Scientist: The target is a MoaD/ThiS family protein from a Deltaproteobacteria bacterium, and the design is a 67-residue minibinder with three helices.

Target sequence: MWRSSWPTMTRSRKVKVKIKFFAGLRKFSPDGDGFGELSIEDDSTVADILKALKVPPEKPSIILINGVHGDRDSSINDGDTISVFPPVAGG

Starting binder: DFSAEDRELLDGLLQAADEKFEEEYEKSGEDDDSAGDAFLAIARKVADEIDDDRTRRVYRKFAKILQ

Where does the binder sit?

Colleague: It covers the target's strand residues F22, L64 and F85, nearby loops bearing A23, N66 to H69 and V88, and a helix carrying R26 and K27. All structures and outcomes here are model predictions, untested by experiment.

Scientist: Each mutant is compared with the parent sequence, the best binder so far. What does E22H+L66M do?

Colleague: Binder E22 forms a salt bridge with target R26, while L66 rests against target F85 and V88. The pair is predicted to boost binding and becomes the parent sequence. H22 touches target A23 and R26, hydrogen bonding to the A23 backbone and to R26. M66 keeps leucine's contacts, including a backbone hydrogen bond to V88. The added link to A23 may help, though neither change is isolated here.

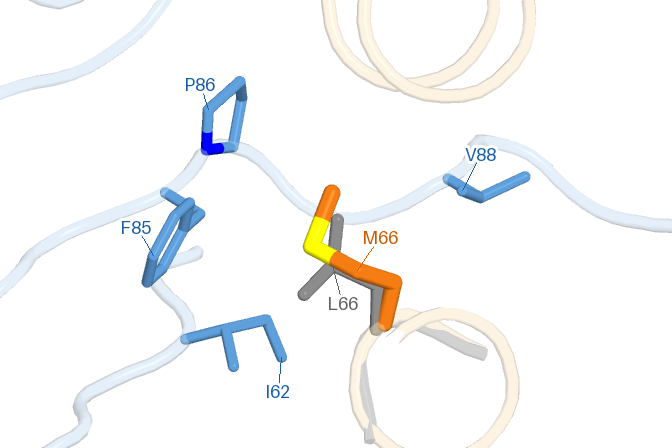
Binder change L66M beside target I62, F85, P86 and V88, with the old side chain gray, the new one orange and target residues blue. Only one of the repeated predictions is pictured each time, with dashes for its possible hydrogen bonds; some don't hold up in repeat predictions, and the text doesn't count them.

Scientist: What about D1T+D37L?

Colleague: Binder D1 only grazes the target loop from G67 to H69, and D37 touches target V88. Computed binding goes down, so the parent sequence stays. T1 settles against V68 and L37 still meets V88. Perhaps position 37 is exposed enough to prefer a polar side chain, but the contacts don't explain the loss.

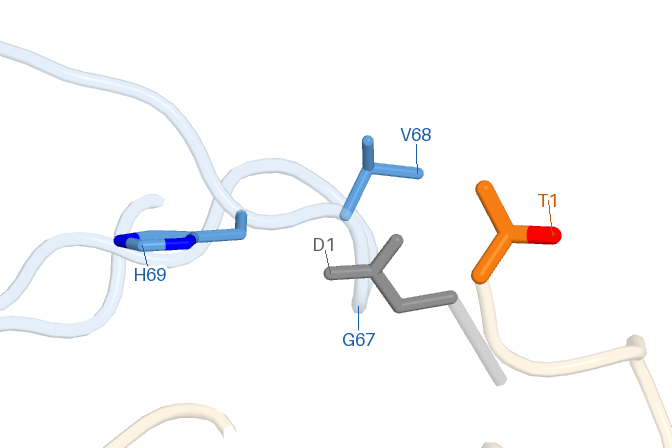
Binder change D1T near target G67, V68 and H69.

Scientist: How does H22L+F39L fare?

Colleague: Binder H22 hydrogen bonds to target A23 and R26, and F39 lies against target F22, A23 and F85. The modelled interface deteriorates. L22 touches R26 without those bonds, and L39 hardly reaches F22 and F85. Leucine has no polar group and is smaller than phenylalanine, so either change could be responsible.

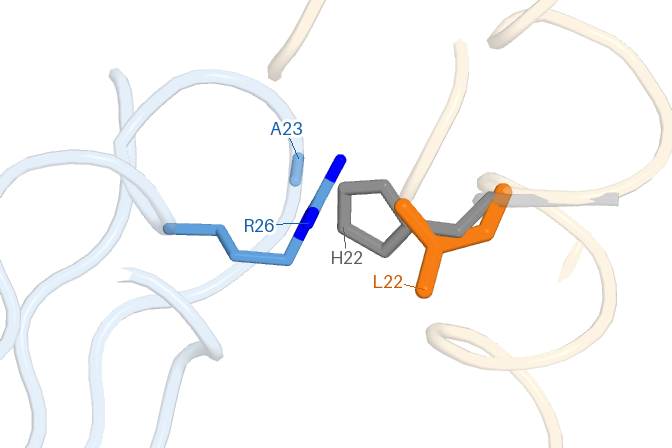
Binder change H22L with target A23 and R26.

Scientist: And F2R+D37W?

Colleague: Binder F2 leans on target G67, and D37 on target V88. Computed binding is essentially unchanged, and the parent sequence is kept. R2 finds no lasting partner, while W37 touches V88 and hydrogen bonds to its backbone. A loss and a gain may cancel, or both may matter little.

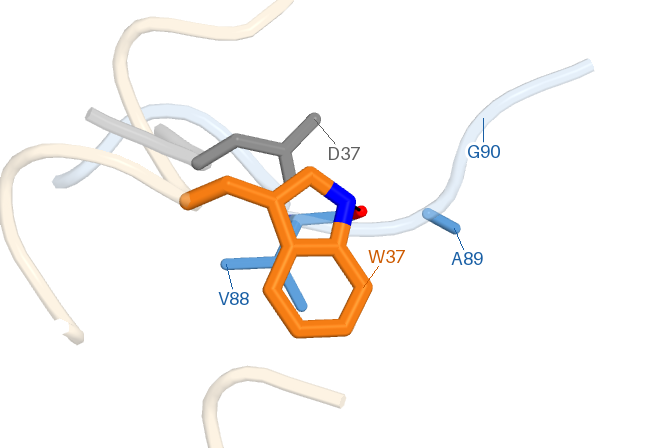
Binder change D37W alongside target V88, A89 and G90.

Scientist: What happens with L10F+F39W?

Colleague: Binder L10 just brushes target L64, while F39 sits on target F22, A23 and F85. This mutant is predicted to diminish binding sharply. Yet F10 now rests on L64 and W39 keeps the same partners, so lost contacts aren't the explanation. The bulkier side chains might crowd the interface or the binder's own core, but their effects can't be separated.

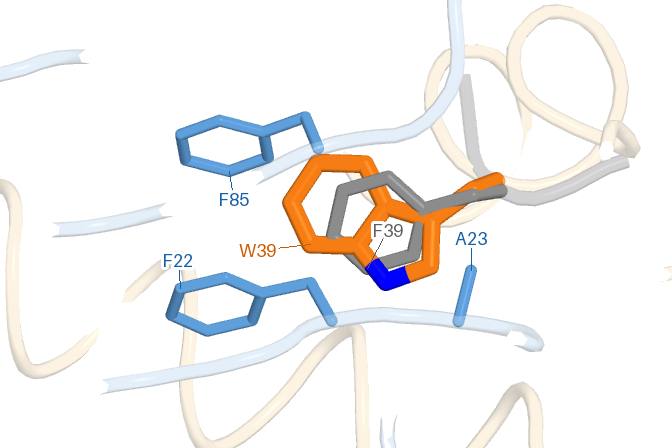
Binder change F39W against target F22, A23 and F85.

Scientist: What comes of D1L+F21I?

Colleague: Binder D1 skims the target loop around V68, and F21 contacts target A23. Computed binding goes down. L1 only grazes V68, I21 still meets A23, and binder Y25 gains a hydrogen bond to the target G24 backbone. Branched isoleucine may cover this spot less well than a flat ring, though the contacts show no clear cause.

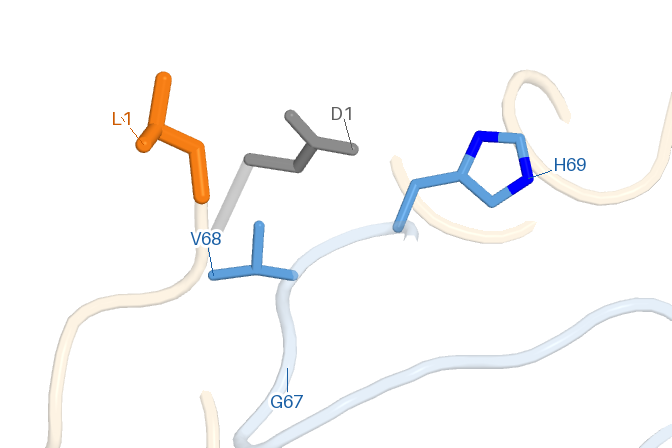
Binder change D1L beside target G67, V68 and H69.

Scientist: And D1P+F21Y, at the same positions?

Colleague: Again binder D1 starts loosely near target V68, with F21 on target A23. The modelled interface holds steady, and neither change is adopted. P1 makes little contact and Y21 stays on A23. That fits a preference for an aromatic ring at 21, although position 1 also differs between these mutants.

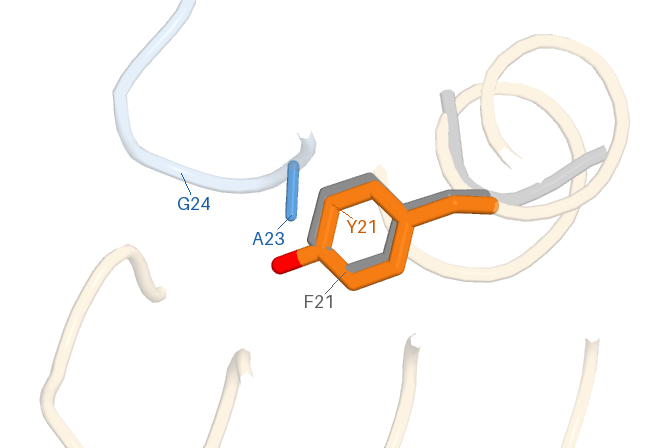
Binder change F21Y near target A23 and G24.

Scientist: What does R7L+A35D do?

Colleague: Binder R7 touches target N66 and G67 and hydrogen bonds to the N66 backbone. A35 scarcely reaches target A23, G24 and P86. The modelled interface improves, and both changes join E22H+L66M in the parent sequence. L7 keeps the N66 contact without the bond, and D35 rests on P86. Elsewhere, binder D31 gains contact with target G24 and a salt bridge to K59, and binder F62 meets target L64. A subtle reseating of the binder may explain the gain, which can't be assigned to either change alone.

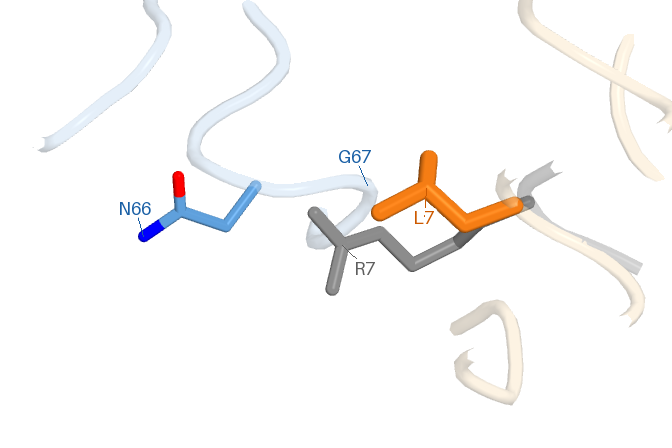
Binder change R7L with target N66 and G67.

Scientist: How about S34D+D53P?

Colleague: Neither binder S34 nor D53 has a stable contact with the target. Computed binding stays level, so the parent sequence stands. The new residues make no lasting contact either, which probably explains the indifference, although binder D31 slips away from target G24.

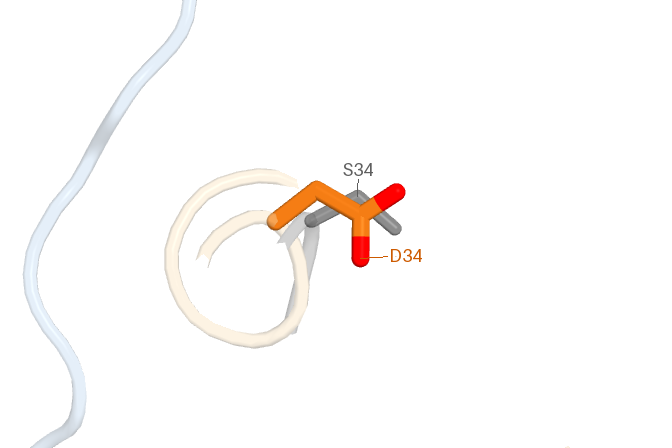
Binder change S34D, with no target residue close enough to draw.

Scientist: What is the effect of D1Y+F21L?

Colleague: In this parent sequence, binder D1 touches target V68, and F21 touches target A23. Computed binding goes down steeply. Y1 only skims G67 and V68, while L21 stays on A23. Binder H22 loses its A23 contact and its hydrogen bonds to A23 and R26, even as binder S34 and G36 gain bonds to the target backbone. The ring at 21 may help hold neighbouring H22 in place, though Y1 could share the blame.

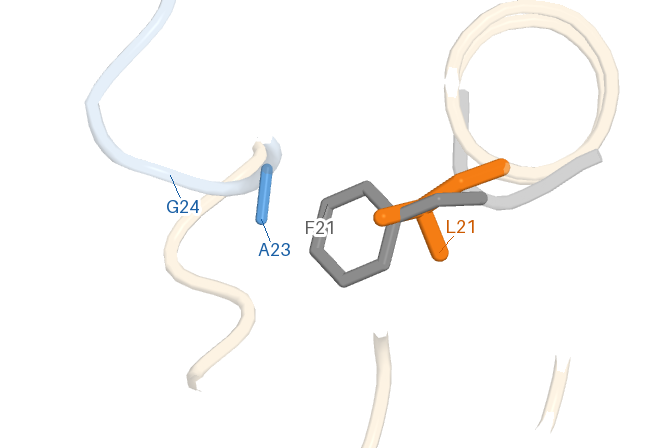
Binder change F21L beside target A23 and G24.

Scientist: And F62Y+M66L, in the third helix?

Colleague: Binder F62 lies on target L64 and F85, and M66 on target I62, F85 and V88. The pair is predicted to diminish binding. Y62 loses L64 and L66 loses F85. A hydroxyl may be unwelcome on this hydrophobic patch, and branched leucine may span it less well than flexible methionine.

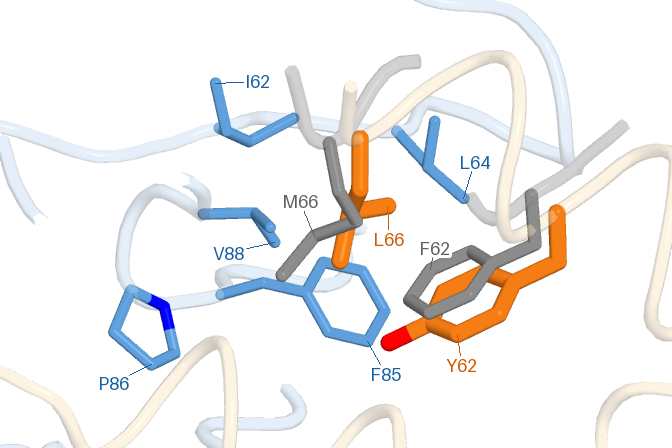
Binder changes F62Y+M66L among target I62, L64, F85, P86 and V88.

Scientist: Where does H22E+D37A lead?

Colleague: Binder H22 bonds to target A23 and R26, while D37 touches target V88 and hydrogen bonds to the A89 backbone. The modelled interface deteriorates. E22 restores the R26 salt bridge but gives up A23, and A37 hardly reaches V88. Binder D31 also loses target G24 and K59. The restored charge pair apparently can't make up for those losses.

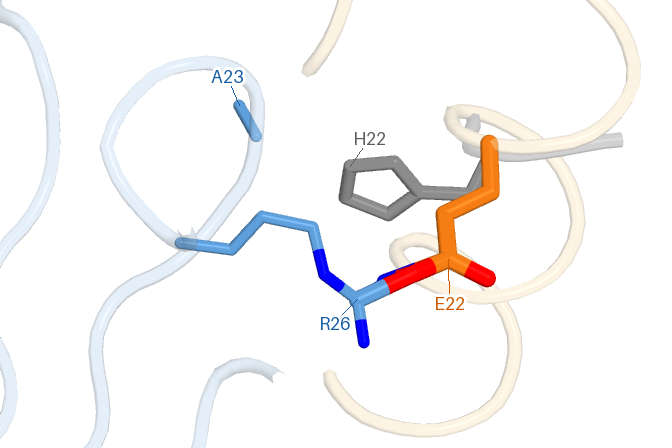
Binder change H22E next to target A23 and R26.

Scientist: What about L14S+H22N?

Colleague: Binder L14 contacts target F22 and F85, and H22 links target A23 and R26. Predicted binding is about the same, and the parent sequence remains. S14 keeps only F22 and N22 only touches R26. Binder D18 loses its salt bridge to R26 and binder F62 leaves target L64, while binder L7 gains target G67. The contacts don't explain this tolerance, but it suggests histidine's hydrogen bonds are not indispensable.

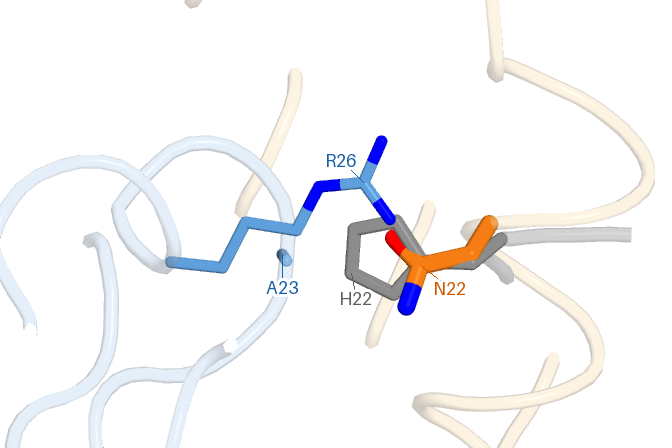
Binder change H22N with target A23 and R26.

Scientist: How does L7K+H22V compare?

Colleague: Binder L7 rests on target N66, and H22 has its bonds to target A23 and R26. Here computed binding goes down. K7 adds a hydrogen bond to the N66 backbone, V22 keeps only the R26 contact, and binder D31 leaves target G24. Valine is nonpolar and poorly suited to helices, which may matter, but lysine could also contribute.

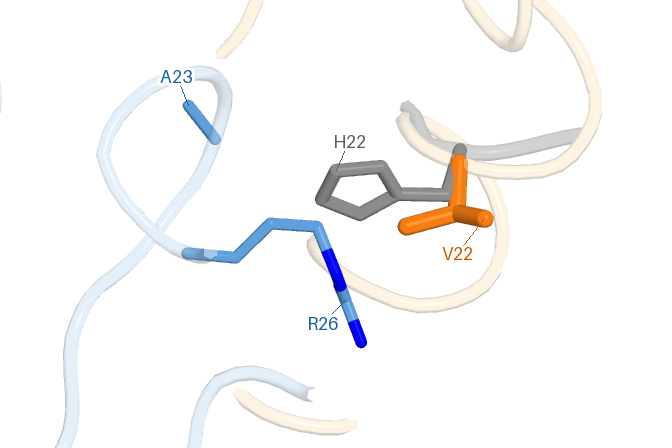
Binder change H22V near target A23 and R26.

Scientist: What does D1P+F21Y do in the current parent sequence?

Colleague: Binder D1 now sits against target V68, with F21 still on target A23. Modelled binding is again little altered, so nothing carries forward. P1 grazes V68 and Y21 retains A23, consistent with either ring serving. Binder D31 loses target G24 and K59 without evident cost, so those contacts may not be what made R7L+A35D favorable.

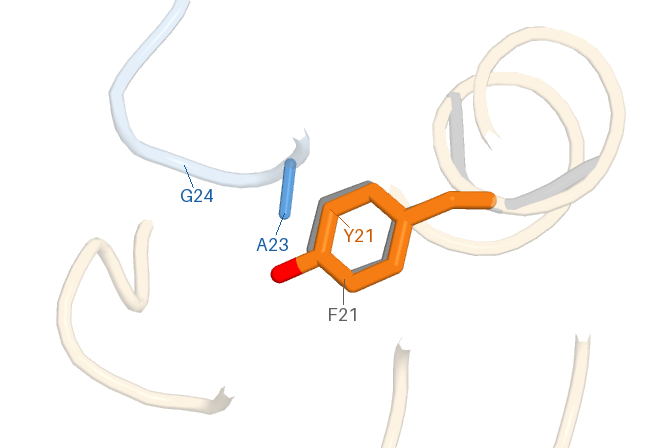
Binder change F21Y alongside target A23 and G24.

Scientist: And D1H+I65T?

Colleague: Binder D1 touches target V68, and I65 touches target L64 and H69. The modelled interface neither improves nor deteriorates appreciably, leaving the parent sequence in place. H1 and T65 keep the same partners. Threonine branches like isoleucine, which may be enough at this edge of the hydrophobic patch.

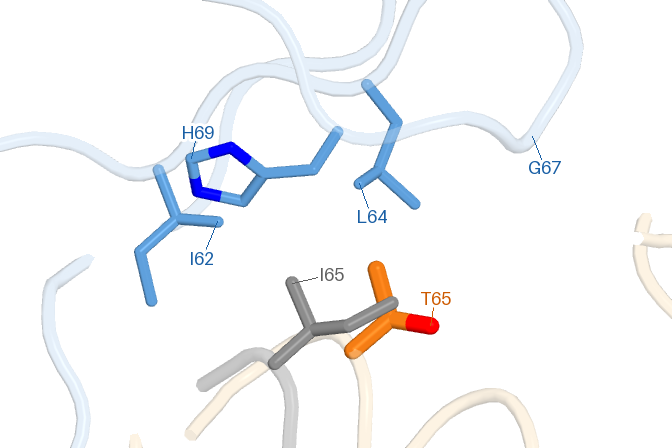
Binder change I65T among target I62, L64, G67 and H69.

Scientist: What happens with L14I+M66Q?

Colleague: Binder L14 lies against target F22 and F85, and M66 against target I62, F85 and V88. This mutant is predicted to diminish binding. I14 keeps its partners, but Q66 retains only I62, and binder F62 loses target L64. Glutamine's polar amide probably suits this surface less than methionine does, although isoleucine could also disturb the first helix.

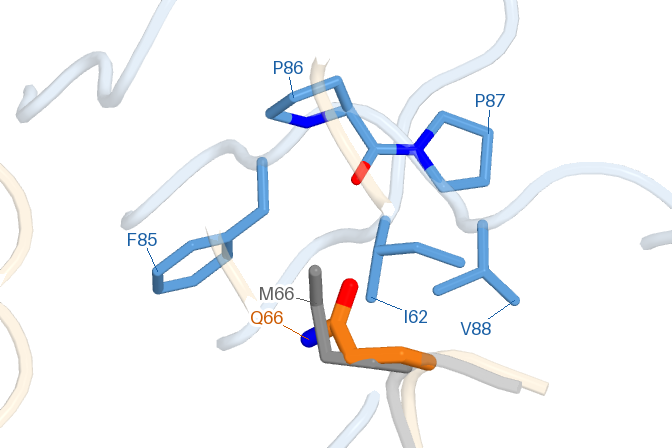
Binder change M66Q beside target I62, F85, P86, P87 and V88.

Scientist: Which design comes out best overall?

Colleague: The one carrying R7L+E22H+A35D+L66M. Its computed binding is better than the starting binder's, and its interface is predicted with confidence.

Final binder: DFSAEDLELLDGLLQAADEKFHEEYEKSGEDDDSDGDAFLAIARKVADEIDDDRTRRVYRKFAKIMQ

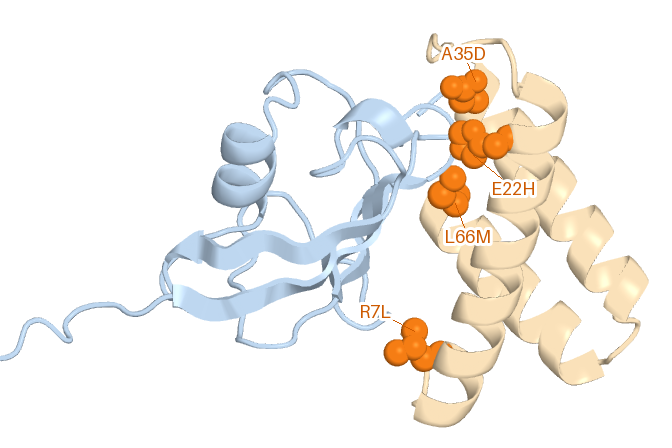
The whole final complex, with the target pale blue, the binder pale orange and side chains that differ from the start as orange spheres.

Scientist: So what does this target want from a binder?

Colleague: The predictions favor hydrophobic cover for target F22, I62, L64, F85 and V88, supplied by binder L14, F39, F62 and M66. Phenylalanine looks best suited to 39 and 62, and a long, flexible, nonpolar side chain to 66. Near target A23 and R26, they favor an aromatic ring at binder 21 and histidine at 22, with asparagine a possible substitute. Around the rim, they favor binder L7 and D35 together, facing target N66 and P86, and retaining D37 by target V88 and A89. Binder positions 2, 34, 53 and 65 appear more forgiving.

They argue against leucine or tryptophan at binder 39, aliphatic residues at 21 or 22, and added polarity at 62 or 66. Because the changes come in pairs, each single-position preference remains an inference.